# A nanobody against a DUF2922 protein

Our target is a DUF2922 domain-containing protein from Lachnospiraceae, possibly just one domain of it: MEITKRSLVLVFGTPAGKEETITISNPGESLEGTQIKAVMDTVLATGAVGEKSAVDSIVGAKYVIQQVDEVNLEQA

We start from this nanobody: QVQLVESGGGLVQAGGSLRLSCAASGSGFIPLKMGWYRQAPGKQRELVAAINIFGGTDYADSVKGRFTLSRDNAKNTVYLQMNSLKPEDTAVYYCNVDAGRSYWGQGTQVTVSS

Co-folded model of the target and the binder:
């Protein structure tokens, strides 16, 4: 069993009350909340996330971890 | 709205070095991840190296220890230092910027002669 991906998910709110996310794969090991918040504040200042609607609030941030267990297929 | 300016490619002998650079400019974008992909004739485009806005890096196994990616956030510029070049590194190298949308450079040829 091995962790194969660690992603940082930034979650924002929109004026319509929906959520938009930005996902950053392999973000680094020693990020502090203030560093993450600074990037999220910059996103709010630009008001846009890709091709989707503008965002106007910060909901939160979370790490998402993927693990892979390989199955041995050579058993009889 | 985002422009990518690539430079630094060329012809070099095996064992030599090259340094690629890519400067991203424009308004209303945040370069969340920047990096390089390459495509050799008859092959699919593959990741070479990428660095996210927080400094986390990802390298293809074939270039680890030989290539180093660095990022200047103030200039929205990434640099790929390529050392100990081999003929199999010959490819067109493309700058890639992920800012919600994916942006690609025009490509710069790197040719490594034996």
């Amino acid at each position: 069993m091995e962790i194969t991906k660690r992603s940082l998910v930034l979650v924002f709110g929109t004026p319509a009350g929906k959520e938009e996310t930005i996902t950053i794969s392999n973000p680094g090991e020693s990020l502090e909340g203030t560093q993450i918040k600074a990037v999220m504040d910059t996103v709010l200042a630009t008001g846009a996330v890709g091709e989707k609607s503008a965002v106007d609030s910060i909901v939160g941030a979370k790490y998402v971890i993927q693990q892979v267990d390989e199955v041995n297929l050579e058993q009889a | 709205q985002v422009q990518l300016v690539e430079s630094g490619g060329g012809l070099v002998q095996a064992g030599g070095s090259l340094r690629l650079s890519c400067a991203a400019s424009g308004s209303g974008f945040i370069p969340l991840k920047m990096g390089w992909y390459r495509q050799a004739p008859g092959k699919q485009r593959e990741l070479v190296a990428a660095i996210n806005i927080f400094g986390g890096t990802d390298y293809a196994d074939s270039v680890k220890g030989r290539f180093t990616l660095s990022r200047d956030n103030a200039k929205n510029t990434v640099y790929l230092q390529m050392n100990s070049l081999k003929p199999e590194d010959t490819a067109v190298y493309y700058c890639n910027v992920d800012a919600g949308r994916s942006y690609w450079g025009q490509g710069t040829q790197v040719t490594v002669s034996s």

The site combines strand residues such as the target's Ile22 and Ile24, a loop through Asn26 and Pro27, and a helical face bearing Val39, Thr42 and Val43. Numbering runs sequentially along each chain, without an antibody scheme. All structures here are modeled, so every binding effect is a prediction rather than a measurement. Each step starts from the best design so far, the working design, and is compared with it.

## The helical face and the Pro27 loop

We begin with three binder substitutions: isoleucine 30 to serine, threonine 57 to leucine and arginine 101 to asparagine. Ile30 rests on the target's Thr42, Val43 and Thr46, Thr57 hydrogen-bonds through its backbone to the target's Asn26, and Arg101 lies against its Glu51. The variant scores below the working design and has no reliable placement. Serine covers less helix than isoleucine, though any of the substitutions could be responsible.

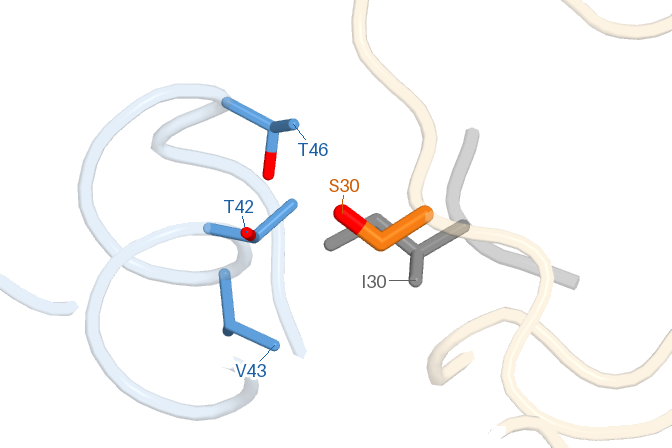
Isoleucine 30 to serine beside the target's Thr42, Val43 and Thr46, with the old side chain gray, the new one orange and target residues blue. Each close-up shows one of several predicted models, with close polar atoms joined by dashes; a bond that most other predictions lack is treated as absent in the text.

The next step takes isoleucine 30 to threonine, isoleucine 53 to lysine and phenylalanine 54 to tyrosine. Besides Ile30's helix contacts, this involves Ile53 on the target's Val39, and Phe54 among the target's Leu8, Ile24, Pro27, Leu31, Ile36 and Val39. The calculation strongly disfavors it. No dependable complex emerges, perhaps because each substitution brings polarity to a largely nonpolar surface.

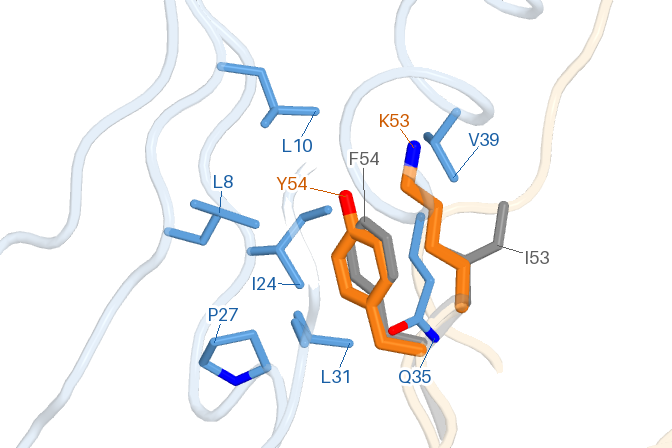
Phenylalanine 54 to tyrosine and isoleucine 53 to lysine, overlaid on the earlier pose near the target's Leu8, Ile24, Leu31 and Val39.

Now we combine isoleucine 30 to tryptophan, phenylalanine 54 to tyrosine and arginine 101 to glutamine. The old residues touch the target's helix, its nonpolar pocket and Glu51, respectively. This scores far below the working design, and its position is uncertain. Tryptophan may crowd the helix, or tyrosine's hydroxyl may lack a partner.

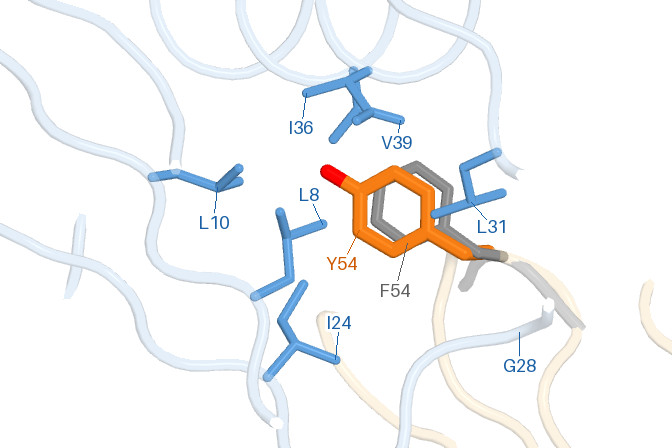
Phenylalanine 54 to tyrosine among the target's Leu8, Leu10, Ile24, Leu31, Ile36 and Val39.

Here is a single substitution, asparagine 52 to tyrosine. The binder's Asn52 touches the target's Ile24 and Pro27 and hydrogen-bonds to the backbone of Ser25 and Asn26. The calculation disfavors the change and cannot place the binder confidently. A large ring probably fits poorly so close to the target's main chain.

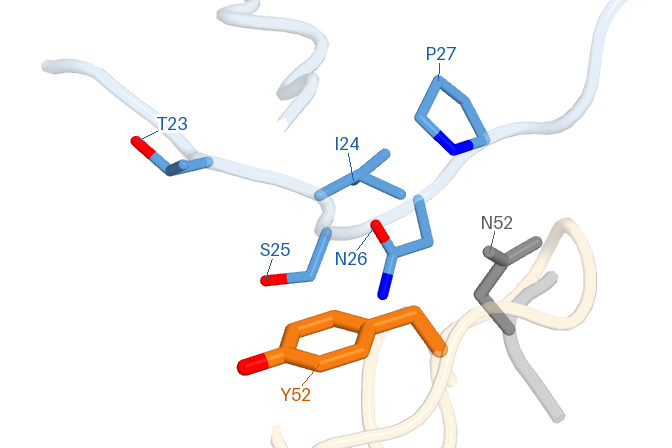
Asparagine 52 to tyrosine along the target's Thr23 through Pro27.

Next door we try isoleucine 53 to leucine, at the contact with the target's Val39. It scores below the working design, with no trustworthy pose. These side chains have the same size and similar hydrophobicity, so the position of the branch may matter.

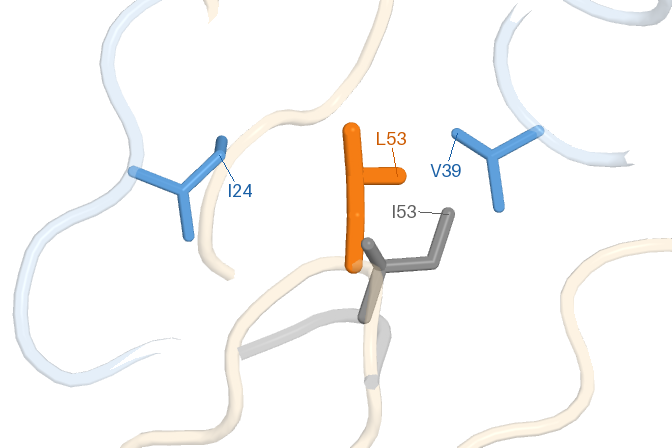
Isoleucine 53 to leucine near the target's Ile24 and Val39.

The same exchange in CDR1, isoleucine 30 to leucine, alters the residue lying on the target's Thr42, Val43 and Thr46. The result is about level with the working design, which we keep. Leu30 holds only the Thr42 contact, suggesting some latitude in how a nonpolar side chain meets this part of the helix.

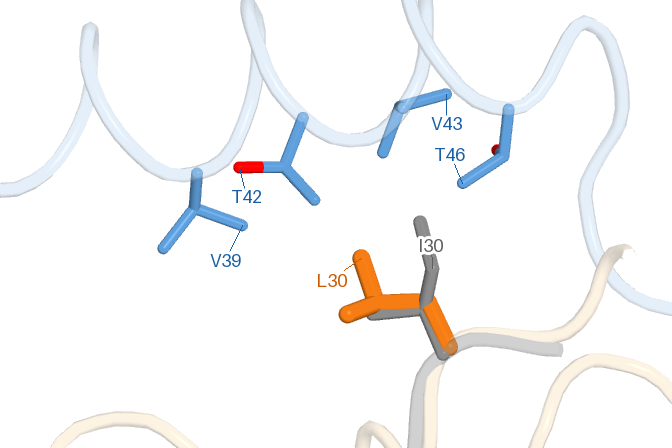
Isoleucine 30 to leucine beside the target's Val39, Thr42, Val43 and Thr46.

Then come phenylalanine 54 to arginine, threonine 57 to asparagine and alanine 99 to glutamine. Phe54 occupies the target's pocket, Thr57 bonds to its Asn26, and Ala99 grazes its Gly50. The combination is disfavored by the calculation and yields no credible pose. Burying a charge among nonpolar residues is a plausible cost, although it is not tested alone.

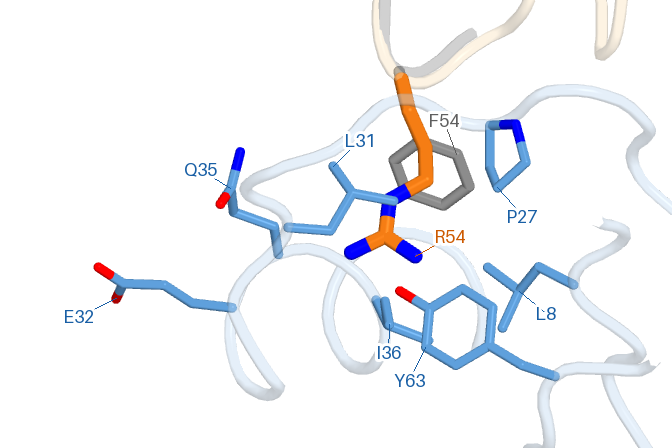
Phenylalanine 54 to arginine, overlaid on the earlier pose near the target's Leu8, Pro27, Leu31, Glu32 and Ile36.

We pair asparagine 52 to histidine with glycine 56 to serine. Asn52 bonds to the target's backbone, while Gly56 skims the target's Asn26, Pro27 and Gly28. The pair scores far below the working design, leaving the binder's placement unresolved. Both add bulk beside the same loop, where space may be short.

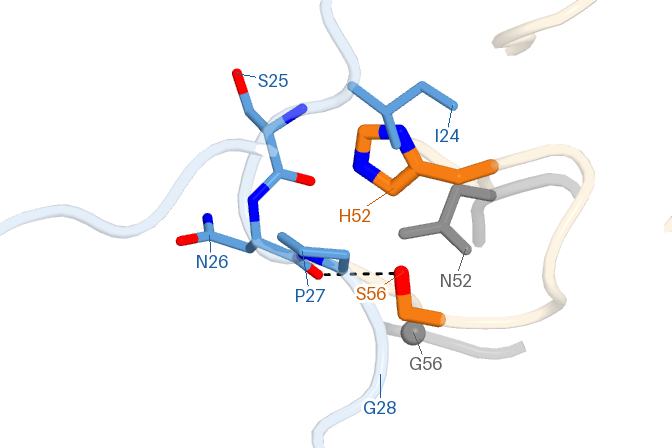
Asparagine 52 to histidine and glycine 56 to serine beside the target's Ile24 through Gly28.

## The pocket and the patch around Ile22

This step makes phenylalanine 54 to serine and glycine 100 to aspartate. Phe54 sits in the target's pocket, and Gly100 only brushes the target's Gly50. The calculation disfavors this heavily and offers no reliable complex. Serine would leave the pocket mostly empty, and aspartate might be repelled by the target's nearby Glu51.

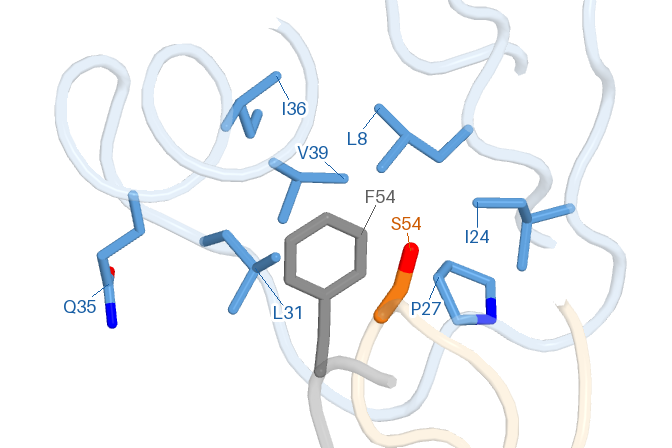
Phenylalanine 54 to serine among the target's Leu8, Ile24, Pro27, Leu31, Ile36 and Val39.

In CDR3 we try glycine 100 to phenylalanine with arginine 101 to alanine, replacing a glancing contact with the target's Gly50 and a closer one with its Glu51. It is roughly a tie, so the working design stands. Phe100 reaches the target's Ile22, Ala48, Val49 and Val55, but Ala101 hardly meets Glu51, and the binder's Phe54 loses the target's Pro27. Gains and losses may cancel.

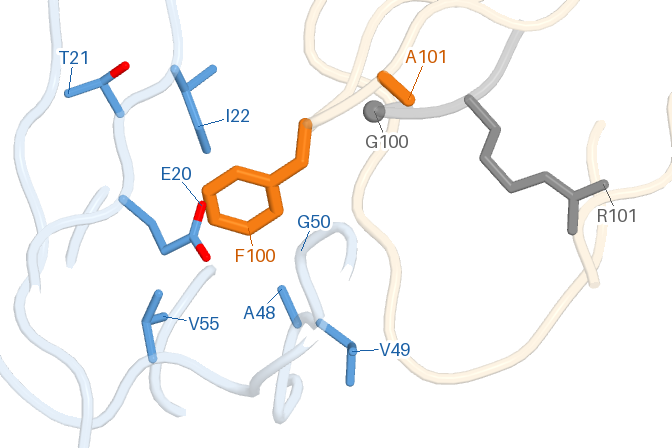
Glycine 100 to phenylalanine and arginine 101 to alanine near the target's Ile22, Ala48, Val49 and Val55.

Back at the contact with the target's Val39, we make isoleucine 53 to arginine. This scores far below the working design, and no convincing pose is found. Valine offers a charge no partner. Taken with the leucine result, the position appears to select for both shape and nonpolar character.

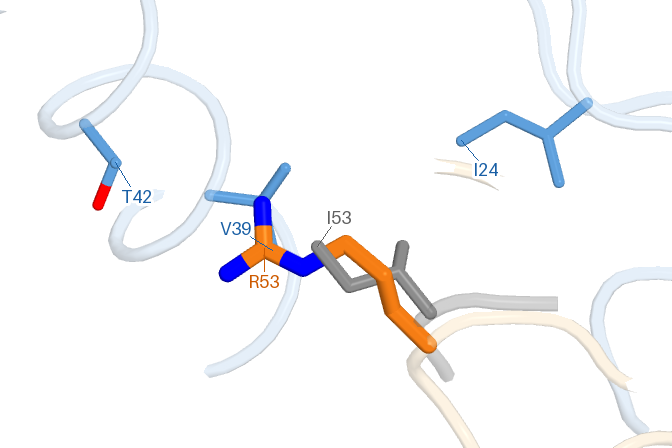
Isoleucine 53 to arginine, overlaid on the earlier pose near the target's Ile24, Val39 and Thr42.

Leucine 32 to isoleucine changes the binder residue that leans on the target's Ile22. The calculation is essentially indifferent, and Leu32 stays. Ile32 keeps that contact and adds the target's Ile24, so rearranging the same bulk apparently gains little.

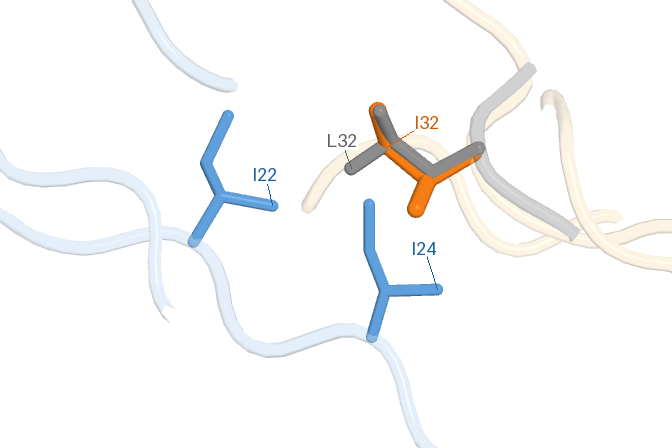
Leucine 32 to isoleucine against the target's Ile22 and Ile24.

Now take glycine 28 to histidine together with leucine 32 to phenylalanine. Gly28 has no consistent target contact, and Leu32 touches the target's Ile22. The pair is favored by the calculation and becomes the working design. Phe32 spans the target's Ile22, Val43 and Val49, while His28 grazes its Thr46, Gly47 and Ala48. The binder's Ile30 trades the target's Thr46 for Ala48. The ring at 32 plausibly fills nonpolar space between strand and helix, but we cannot separate its effect from histidine's.

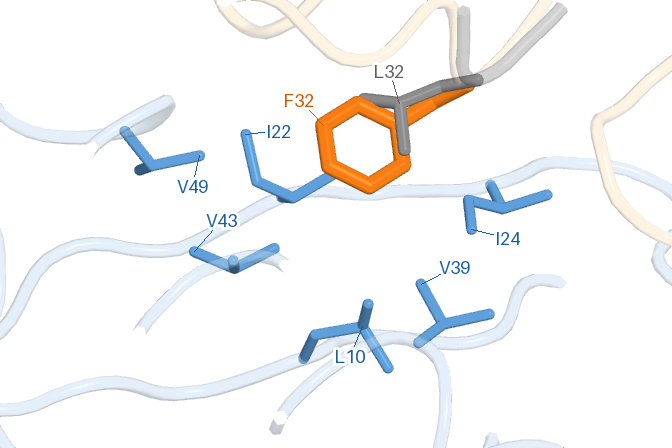
Leucine 32 to phenylalanine among the target's Ile22, Ile24, Val39, Val43 and Val49.

From that design we make phenylalanine 32 to proline, asparagine 52 to tyrosine and arginine 101 to threonine. Phe32 covers the target's Ile22 patch, Asn52 bonds to the target's backbone, and Arg101 now has no stable contact. The variant scores far below the working design and cannot be placed with confidence. Tyr52 is already disfavored alone, and proline may both uncover the patch and distort CDR1.

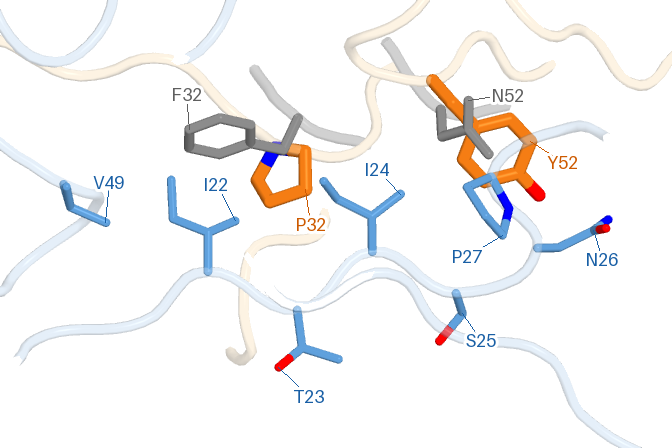
Phenylalanine 32 to proline and asparagine 52 to tyrosine near the target's Ile22 through Pro27 and Val49.

Another step joins phenylalanine 32 to glycine with threonine 57 to arginine. The old residues provide packing on the target's Ile22, Val43 and Val49 and a backbone bond to its Asn26. The calculation strongly disfavors the pair, and the pose is doubtful. Glycine presumably leaves a gap, though arginine may contribute too.

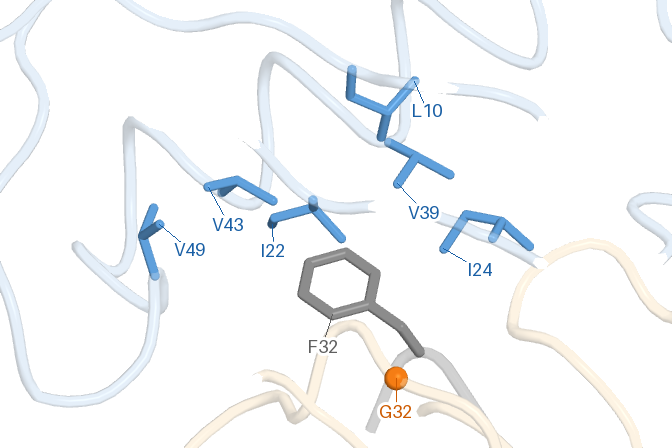
Phenylalanine 32 to glycine among the target's Ile22, Ile24, Val39, Val43 and Val49.

## Along Ile24 to Pro27

Consider lysine 33 to arginine, asparagine 52 to serine and aspartate 58 to arginine. Of these binder residues, only Asn52 consistently touches the target, along Ile24 to Pro27. The variant scores above the working design, and we carry all three substitutions forward.

Arg33 now meets the target's Ser25, and Arg58 its Asn26. Ser52 touches the target's Pro27 and hydrogen-bonds to its backbone, and the binder's Gly56 gains a main-chain bond to that same proline. The binder's Phe54 exchanges the target's Ile24 for Gln35, and Arg101 regains the target's Glu51. A smaller residue at 52 may let the loops settle together, consistent with the tyrosine and histidine results, but the credit belongs to the set.

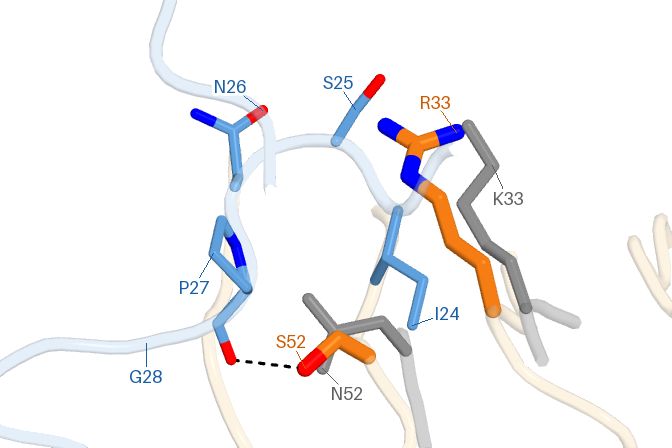
Asparagine 52 to serine and lysine 33 to arginine along the target's Ile24 through Gly28.

We follow with arginine 33 to threonine, replacing the side chain that rests on the target's Ser25. The calculation favors it, making this the working design. Thr33 only brushes the target's Ile24, and the binder's Arg101 loses its packing against the target's Glu51. The contacts do not explain the gain.

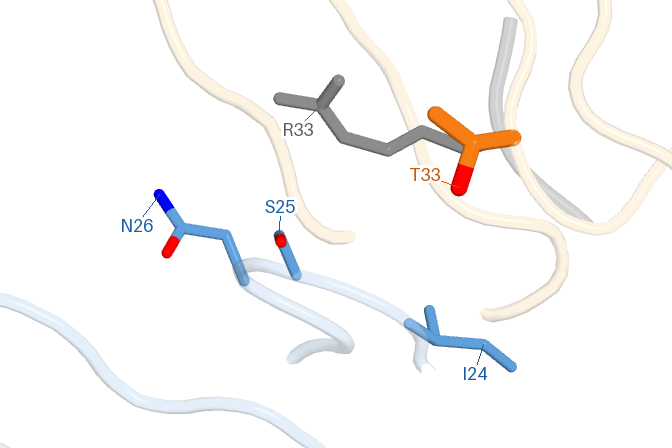
Arginine 33 to threonine beside the target's Ile24, Ser25 and Asn26.

Then we try phenylalanine 54 to tyrosine with alanine 99 to proline. Phe54 lies among the target's Leu8, Pro27, Leu31, Gln35, Ile36 and Val39, while Ala99 grazes its Ala48. The variant scores far below the working design, with no dependable pose. Every variant containing Tyr54 fares this way, which suggests a poorly accommodated hydroxyl, but each has other substitutions, here a proline that could constrain CDR3.

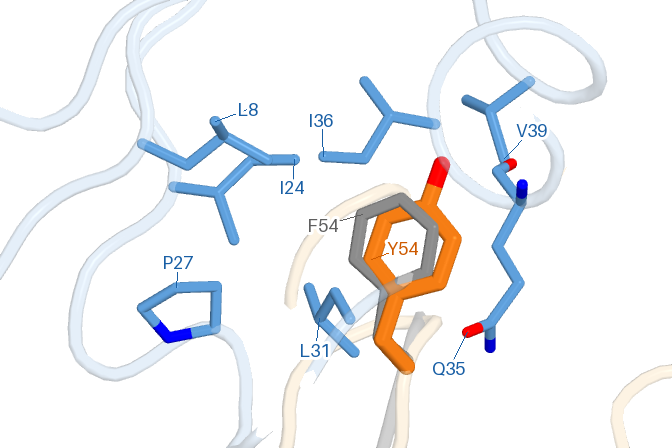
Phenylalanine 54 to tyrosine, overlaid on the earlier pose among the target's Leu8, Ile24, Pro27, Leu31, Ile36 and Val39.

## The whole interface

The best design overall carries His28, Phe32, Thr33, Ser52 and Arg58: QVQLVESGGGLVQAGGSLRLSCAASGSHFIPFTMGWYRQAPGKQRELVAAISIFGGTRYADSVKGRFTLSRDNAKNTVYLQMNSLKPEDTAVYYCNVDAGRSYWGQGTQVTVSS

It scores far above the starting nanobody, and its interface is predicted with confidence. In this model, the binder's His28 hydrogen-bonds to the backbone of the target's Thr46, and Phe32 reaches the target's Ile22, Ile24, Val39, Val43 and Val49. The binder's Arg101 forms a salt bridge with the target's Glu51, although their contact comes and goes between models.

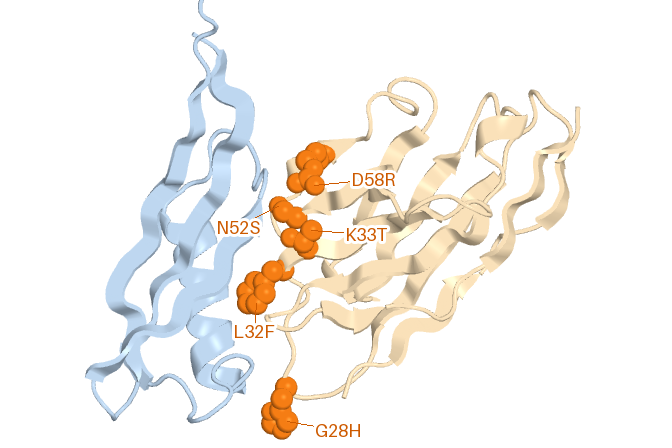
The final complex, with the target pale blue, the binder pale orange and side chains that differ from the start as orange spheres.

So what does this target want? The predictions favor a nonpolar core: phenylalanine at binder position 54 in the pocket around the target's Leu8, Leu31 and Ile36, isoleucine at 53 against its Val39, and phenylalanine at 32 between strand and helix. At binder position 30, isoleucine and leucine serve about equally.

Around that core, they favor a small hydrogen-bonding residue at 52, with glycine at 56, against the target's Pro27 backbone, and threonine over arginine at 33. The binder's His28 and Arg58 add edge contacts, though neither is tested alone.

The calculation disfavors leucine or arginine at 53 and tyrosine at 52. On the weaker evidence of combined substitutions, it also argues against polar or charged replacements at 54, glycine or proline at 32, and small polar residues or tryptophan at 30.